The target is a DUF1643 domain-containing protein from Alphaproteobacteria.

Target sequence: MSAVLSPCENYRYRLERNVSMFGPVAAVIMVNPSTADAEVDDATIRRVVGFGKRLGWSKVIVGNVFAYRATDIRHLARASDPVGPDNAMHLREILEAAEVTIVAWGTLSKLPVGLREQWRIVSETAESLTVPLKCFGVTKDGHPRHPLMISYQTALEDWCGV

Starting binder sequence: SEEGLSRREQRRLRRRERREARKLAEKIKRFIEKNRYGNITPEMLKRDFEEDVKKAGIDLDDLEELMELVKGKSNAEVIEIVKIMLRYAESLAQ

Co-folded model of the target and the binder:
């Protein structure tokens, strides 16, 4: 298990968890990191690992639309660079490494208005790499649901954008 | 289950599991050397590793799948399959 943080620790670009000896490597791309680090899980990471056990993943790699660490998503507007200078590179590497890629950033209405289009970078990067996107269903606005409050029995489905 | 553990308790558990994963990795290396020209069976894997796998925080279902994979294989093939467990233990030990 590991995490890649910026030197100032305000950004988390990548978090990895070993799930089992067998199965595909999965990526889960969410909106922004919270408190989890190399050794400590938060509630969201526990859910992601739980899905990995249910779906038979060997490892999960967590990336985010924004690398800036904040427990309150509205605080992303306070950062001068909520995406993070290295996030595009890490997102590309994550998408290249994964055998199945899940998007799960939730409804856009919770984001500050100026940040609501950033998800397109993930979609565009995946398209350029010919990486299909999956999700655990969509919100009312057509965006992929966050894993925190959904059943572990929820099936993956294709996500084609809005 | 690990739900409800404090951050300090989680770090302590991870440190313990990392130590046990190192011990498991070393035990697997010795097992491979001892049995290089032998006949490794699923029963040997269960007998020798079940407790170490638990202590390292590895799901017993993984050990069971490993045991199924080795059935009907040559000893050389079994050694390559057992190396899956070695690489996983080394990954946990980091």
């Amino acid at each position: 298990m590991s995490a890649v943080l910026s030197p100032c620790e305000n950004y988390r670009y990548r978090l990895e968890r070993n799930v089992s000896m067998f199965g595909p490597v999965a990526a889960v791309i969410m909106v922004n990191p919270s408190t989890a680090d190399a050794e400590v899980d938060d509630a969201t990471i526990r859910r992601v690992v739980g899905f990995g056990k249910r779906l038979g993943w060997s490892k999960v790699i967590v990336g985010n639309v924004f690398a800036y660490r904040a427990t309150d998503i509205r605080h992303l507007a306070r950062a001068s660079d909520p995406v993070g200078p290295d996030n595009a590179m890490h997102l590309r590497e994550i998408l290249e490494a994964a055998e199945v890629t899940i998007v799960a950033w939730g409804t856009l209405s919770k984001l500050p208005v100026g940040l609501r289009e950033q998800w397109r970078i993930v979609s565009e990067t995946a398209e350029s790499l010919t990486v299909p996107l999956k999700c655990f269903g969509v919100t009312k606005d057509g965006h992929p649901r966050h894993p925190l409050m959904i059943s572990y029995q929820t099936a993956l489905e294709d996500w084609c954008g809005v | 289950s690990e739900e409800g553990l404090s951050r300090r308790e989680q770090r302590r558990l991870r440190r313990r599991e990392r130590r046990e994963a190192r011990k498991l990795a070393e035990k697997i290396k010795r097992f491979i050397e001892k049995n290089r020209y032998g006949n490794i069976t699923p029963e040997m894997l269960k007998r020798d590793f079940e407790e170490d796998v638990k202590k390292a925080g590895i799901d017993l279902d993984d050990l069971e799948e490993l045991m199924e994979l080795v059935k009907g294989k040559s000893n050389a093939e079994v050694i390559e399959i057992v190396k899956i467990m070695l690489r996983y233990a080394e990954s946990l030990a980091q």

All structures and binding effects described here were computed, and none was tested experimentally.

## Positions 2 and 7

The first candidate put leucine in place of the binder's Glu2 and proline in place of Arg7, and the modelled interface improved. Glu2, in a loop, had lacked a steady partner, whereas leucine rested against the target's Asp41. In helix 1, proline gave up arginine's salt bridge to target Asp37 but still touched Val40. Neither substitution could be credited alone, and both entered the current lead.

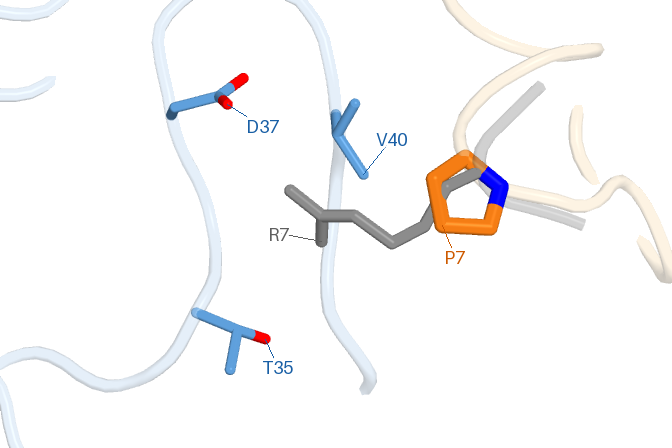
Proline in place of Arg7 near target Thr35, Asp37 and Val40, with the old side chain gray, the new one orange and target residues blue. Each close-up shows one of several predicted models, with close polar atoms joined by dashes; the discussion ignores those that don't recur across predictions.

## Position 91

With alanine in place of Ser91 in helix 4, predicted affinity rose. Both residues only grazed the target's Met1 and Asn18, so contacts did not explain the gain, though alanine's preference for helices may have helped. The substitution was kept.

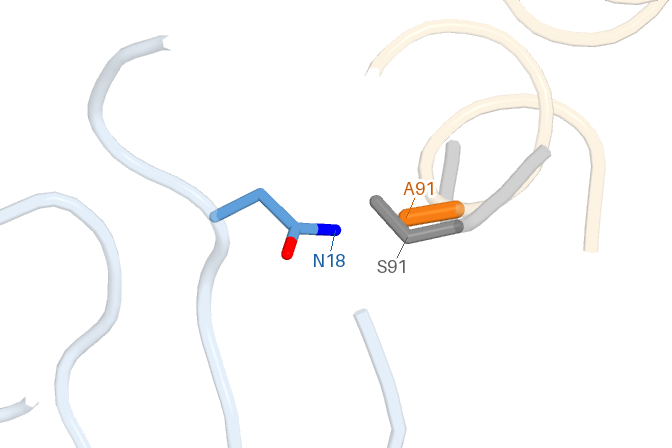
Alanine in place of Ser91, near target Asn18.

## Positions 11 and 18

Isoleucine in place of Arg11, with glutamate in place of Arg18, was inferior by the score. Isoleucine lay against the target's Glu39 and Val40 as arginine had, but position 18 lost its salt bridge to Glu39. Together the substitutions made helix 1 less positive, probably a poor match for this acidic loop.

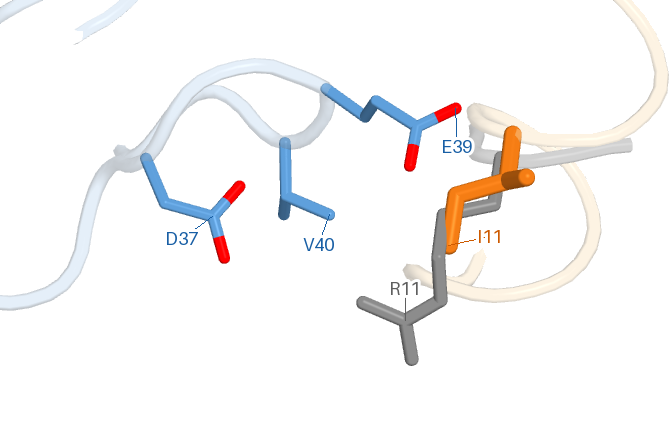
Isoleucine in place of Arg11, beside target Asp37, Glu39 and Val40.

## Positions 11 and 66

Lysine in place of Arg11 and arginine in place of Leu66 made the binder far less likely to bind, by the model. No reliable complex emerged. Lysine preserved the charge near the target's Glu39, so suspicion fell more on the new charge in helix 3, where leucine had met target Phe22, although the pairing left this unproven.

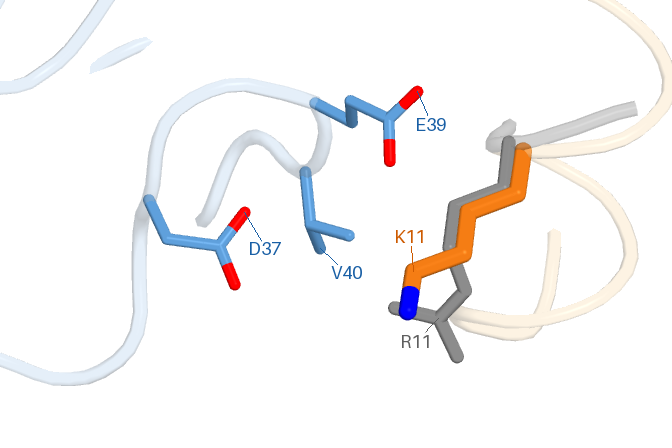
Lysine in place of Arg11, with target Asp37, Glu39 and Val40.

## Positions 7 and 88

Next came arginine in place of Pro7 and tryptophan in place of Tyr88, and predicted affinity fell sharply. Arginine regained its salt bridge to target Asp37 and hydrogen-bonded to the Thr35 backbone. In helix 4, tryptophan covered the target's Asn18 through Met21 but lacked tyrosine's hydrogen bond to the Ser20 backbone. That loss may have outweighed the added contacts.

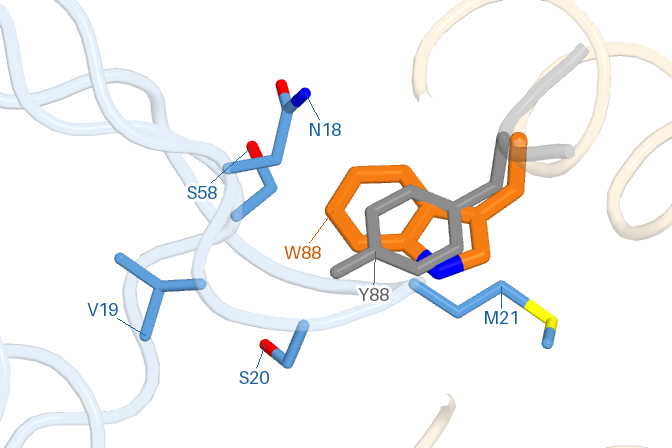
Tryptophan in place of Tyr88, alongside target Asn18 through Met21.

## Positions 66 and 88

A candidate with isoleucine in place of Leu66 and proline in place of Tyr88 was greatly inferior by the score. The model could not place it with confidence. Proline lacks tyrosine's ring and hydroxyl and tends to break helices, while isoleucine's branching may have altered the fit against target Phe22. Either could have contributed.

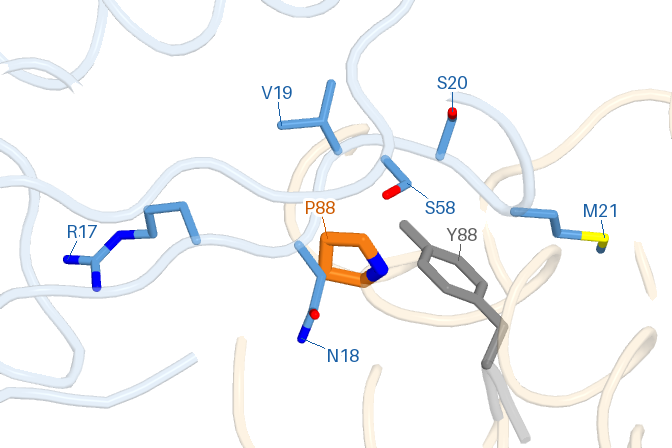
Proline in place of Tyr88, overlaid on the earlier pose near target Asn18 through Met21.

## Position 88

Histidine in place of Tyr88 was predicted to diminish binding. It retained the hydrogen bond to the target's Ser20 backbone and still lay against Ser20 and Met21, but it no longer reached Asn18. The hydrogen bond alone was apparently not enough with a smaller ring.

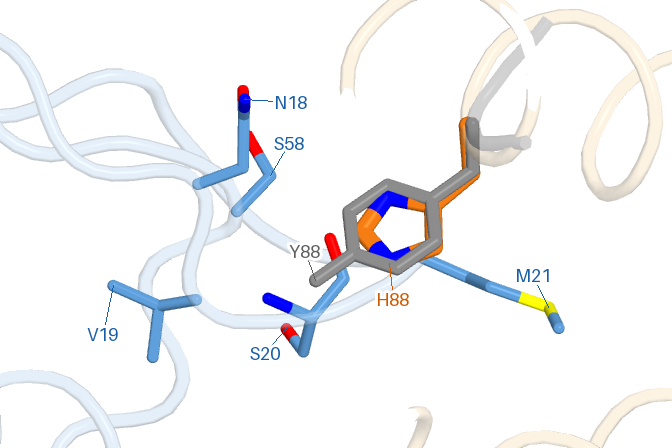
Histidine in place of Tyr88, next to target Asn18, Ser20 and Met21.

## Position 3

Lysine in place of Glu3 left predicted affinity about level, and the current lead stood. This loop position only brushed the target's Arg46 before and after, which probably explained why reversing its charge mattered so little.

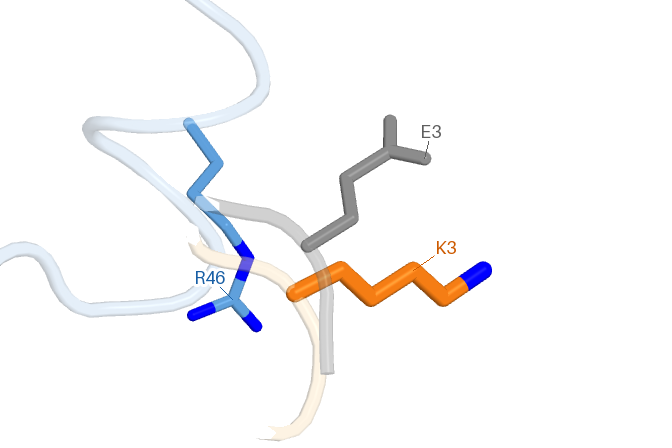
Lysine in place of Glu3, near target Arg46.

## Position 10

With leucine in place of Gln10, the modelled interface deteriorated severely. Glutamine had nestled against the target's Val40 and hydrogen-bonded to the Asp41 backbone. Leucine, whose side chain cannot form that bond, merely skimmed Arg46. The binder's Pro7 also lost target Val40, and Arg18 lost its salt bridge to Glu39, suggesting that glutamine helped seat the whole of helix 1.

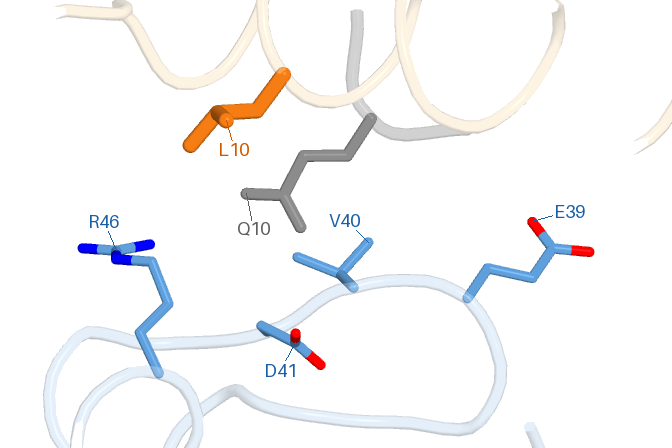
Leucine in place of Gln10, with target Val40, Asp41 and Arg46.

## Position 66

Aspartate in place of Leu66 was predicted to diminish binding drastically. The model settled on no dependable arrangement. Leucine had offered a hydrophobic surface to the target's Phe22, and a short, charged side chain was probably costly to shield from water there.

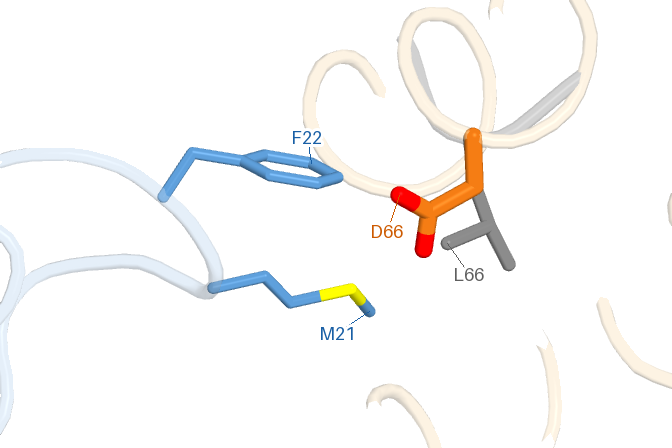
Aspartate in place of Leu66, overlaid on the earlier pose beside target Met21 and Phe22.

## Leucine at position 88

Predicted affinity dropped steeply with leucine in place of Tyr88. Leucine touched only the target's Met21, giving up Asn18, Ser20 and the backbone hydrogen bond. Hydrophobic bulk alone seemed insufficient at this partly polar site.

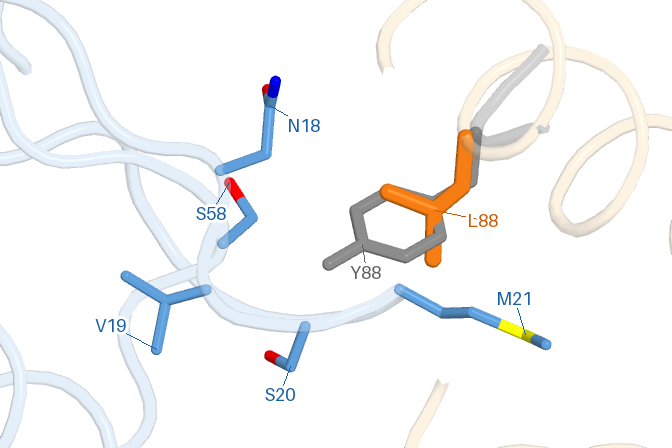
Leucine in place of Tyr88, near target Asn18 through Met21.

## Position 58

Valine in place of Ile58 was about equal by the score and was not adopted. Both side chains sat in a binder loop at the fringe of the target's Met21, so trimming a carbon seemed to cost little.

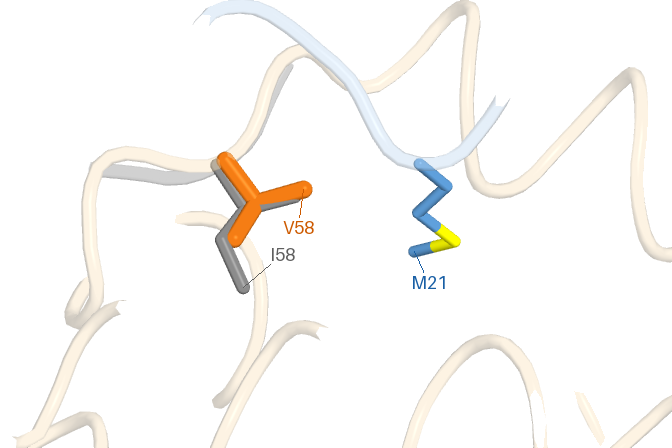
Valine in place of Ile58, near target Met21.

## Positions 58 and 88

Pairing leucine in place of Ile58 with phenylalanine in place of Tyr88 made the binder much less likely to bind, by the model. Position 58 remained marginal to target Met21. Phenylalanine spanned the target's Asn18 through Met21 but had no hydroxyl for the Ser20 backbone. That was the likelier cause, though this candidate did not isolate it.

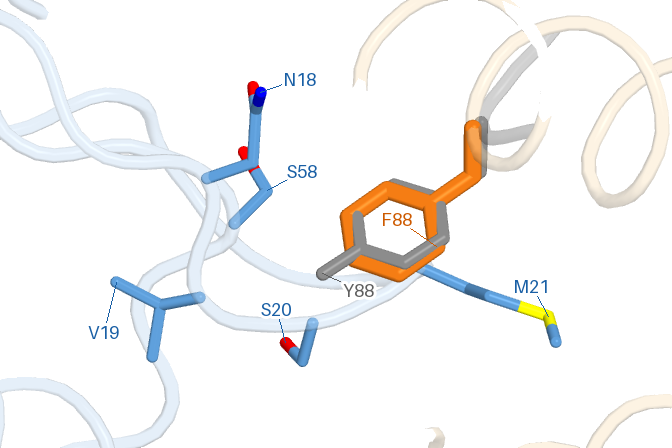
Phenylalanine in place of Tyr88, alongside target Asn18 through Met21.

## Glutamine at position 3

Glutamine in place of Glu3 left the modelled interface essentially unchanged and was not kept. It made the same glancing contact with target Arg46. Negative, positive and neutral side chains had now all fared alike here.

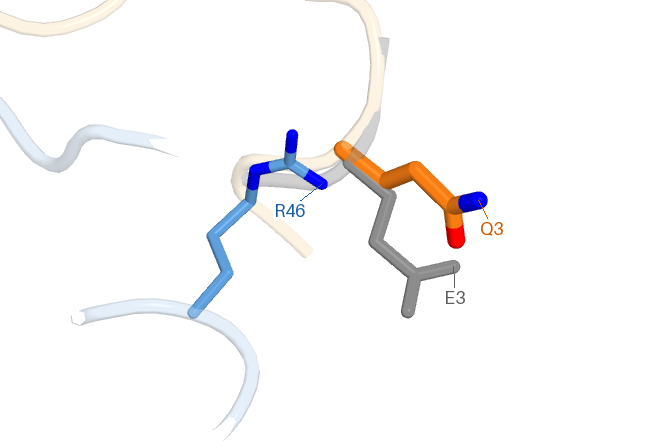
Glutamine in place of Glu3, near target Arg46.

## Position 65

Lysine in place of Glu65, in helix 3, was predicted to boost binding. Both residues lay against the target's Phe22, and the binder's nearby Asp62 gained a hydrogen bond to target Ser20. Lysine's longer hydrocarbon stretch may have suited the aromatic ring, or its charge may have steadied Asp62. This candidate became the current lead.

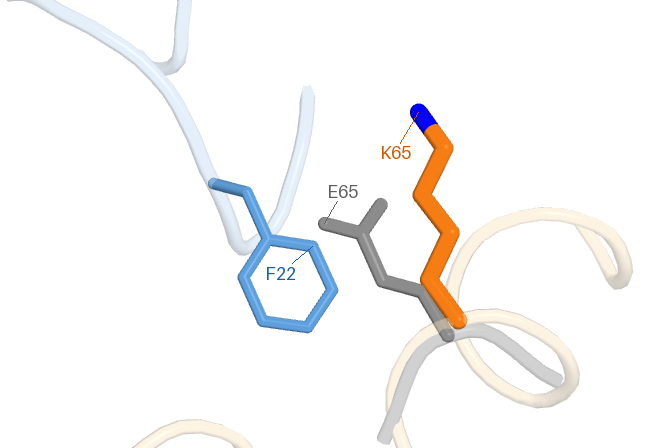
Lysine in place of Glu65, beside target Phe22.

## Position 88 alongside Lys65

Leucine in place of Tyr88, now tried with Lys65 present, was far inferior by the score. Leucine reached the target's Asn18 as well as Met21 this time, but again missed the Ser20 backbone. The binder's Asp62 also lost its new hydrogen bond to Ser20, hinting that tyrosine supported neighboring contacts.

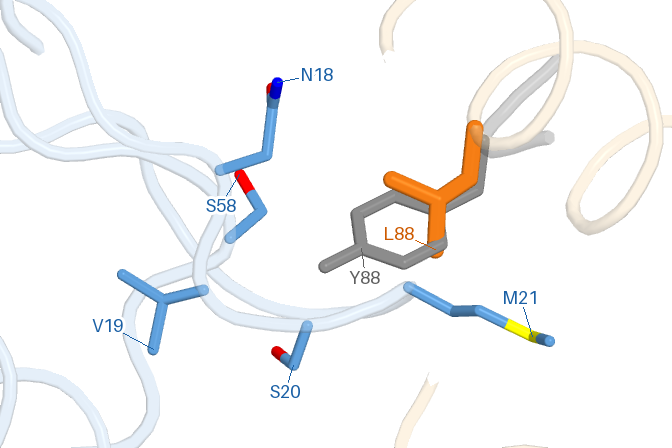
Leucine in place of Tyr88, with target Asn18, Ser20 and Met21.

## Positions 10 and 15

With asparagine in place of both Gln10 and Arg15, the modelled interface deteriorated badly. Gln10 had engaged the target's Val40 and Asp41, while Arg15 had only brushed Glu39. Neither asparagine found a steady partner. The binder's Pro7 and Arg11 also left target Val40, and Arg11 lost a salt bridge to Asp37. Asparagine may have been too short for position 10, though losing Arg15 could also have mattered.

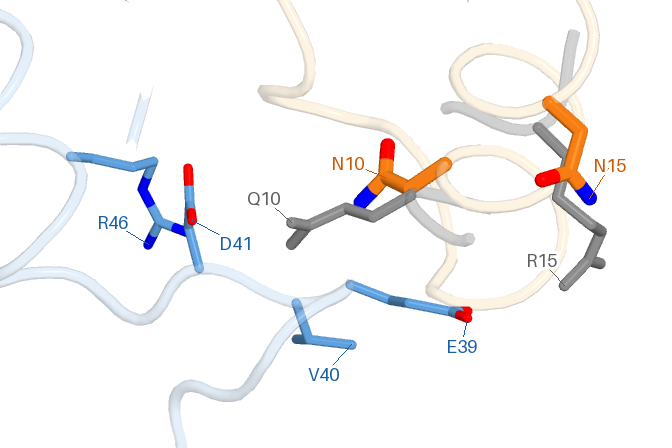
Asparagine in place of Gln10 and Arg15, with target Glu39, Val40, Asp41 and Arg46.

## Position 63

Methionine in place of Leu63 made the binder about as likely to bind, by the model, and the current lead stayed. This helix 3 position went from faint contact with target Met21 to no steady contact, suggesting it had contributed little.

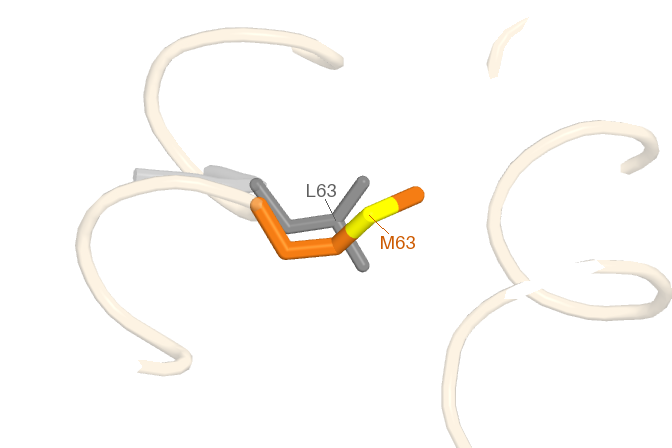
Methionine in place of Leu63, with no target residue close enough to draw.

## What the predictions favor

The best design carried Leu2, Pro7, Lys65 and Ala91. It was far superior to the start by the score, and its interface was modelled with confidence.

Final binder sequence: SLEGLSPREQRRLRRRERREARKLAEKIKRFIEKNRYGNITPEMLKRDFEEDVKKAGIDLDDLEKLMELVKGKSNAEVIEIVKIMLRYAEALAQ

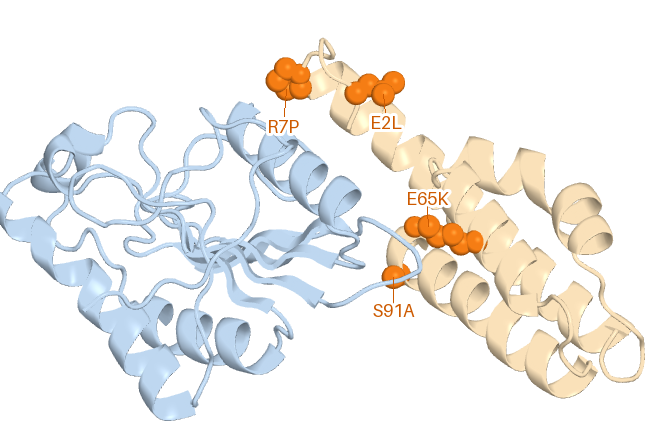
The final complex, with the target pale blue, the binder pale orange and side chains that differ from the start as orange spheres.

The predictions favor a binder that holds two target loops. At the acidic loop, binder Arg11, Arg14 and Arg18 paired with target Asp37, Glu39 and Asp41, and Pro7 touched Val40. Position 10 appears to need glutamine's reach and polar tip to bond to the Asp41 backbone.

At the other loop, the target's Met21 and Phe22 call for nonpolar surface, supplied by binder Leu66, Leu69, Ile84 and Met85, with Lys65 preferred over glutamate alongside. Binder Asp62 and Tyr88 provided hydrogen bonds around target Ser20 and Met21. Position 88 favors tyrosine, which combined a ring reaching Asn18 with a bond to the Ser20 backbone.

Binder positions 3, 58 and 63 tolerated the single substitutions tried. The predictions argue against replacing Tyr88 or Gln10, putting a charge at position 66, or making helix 1 more acidic where it faces Glu39.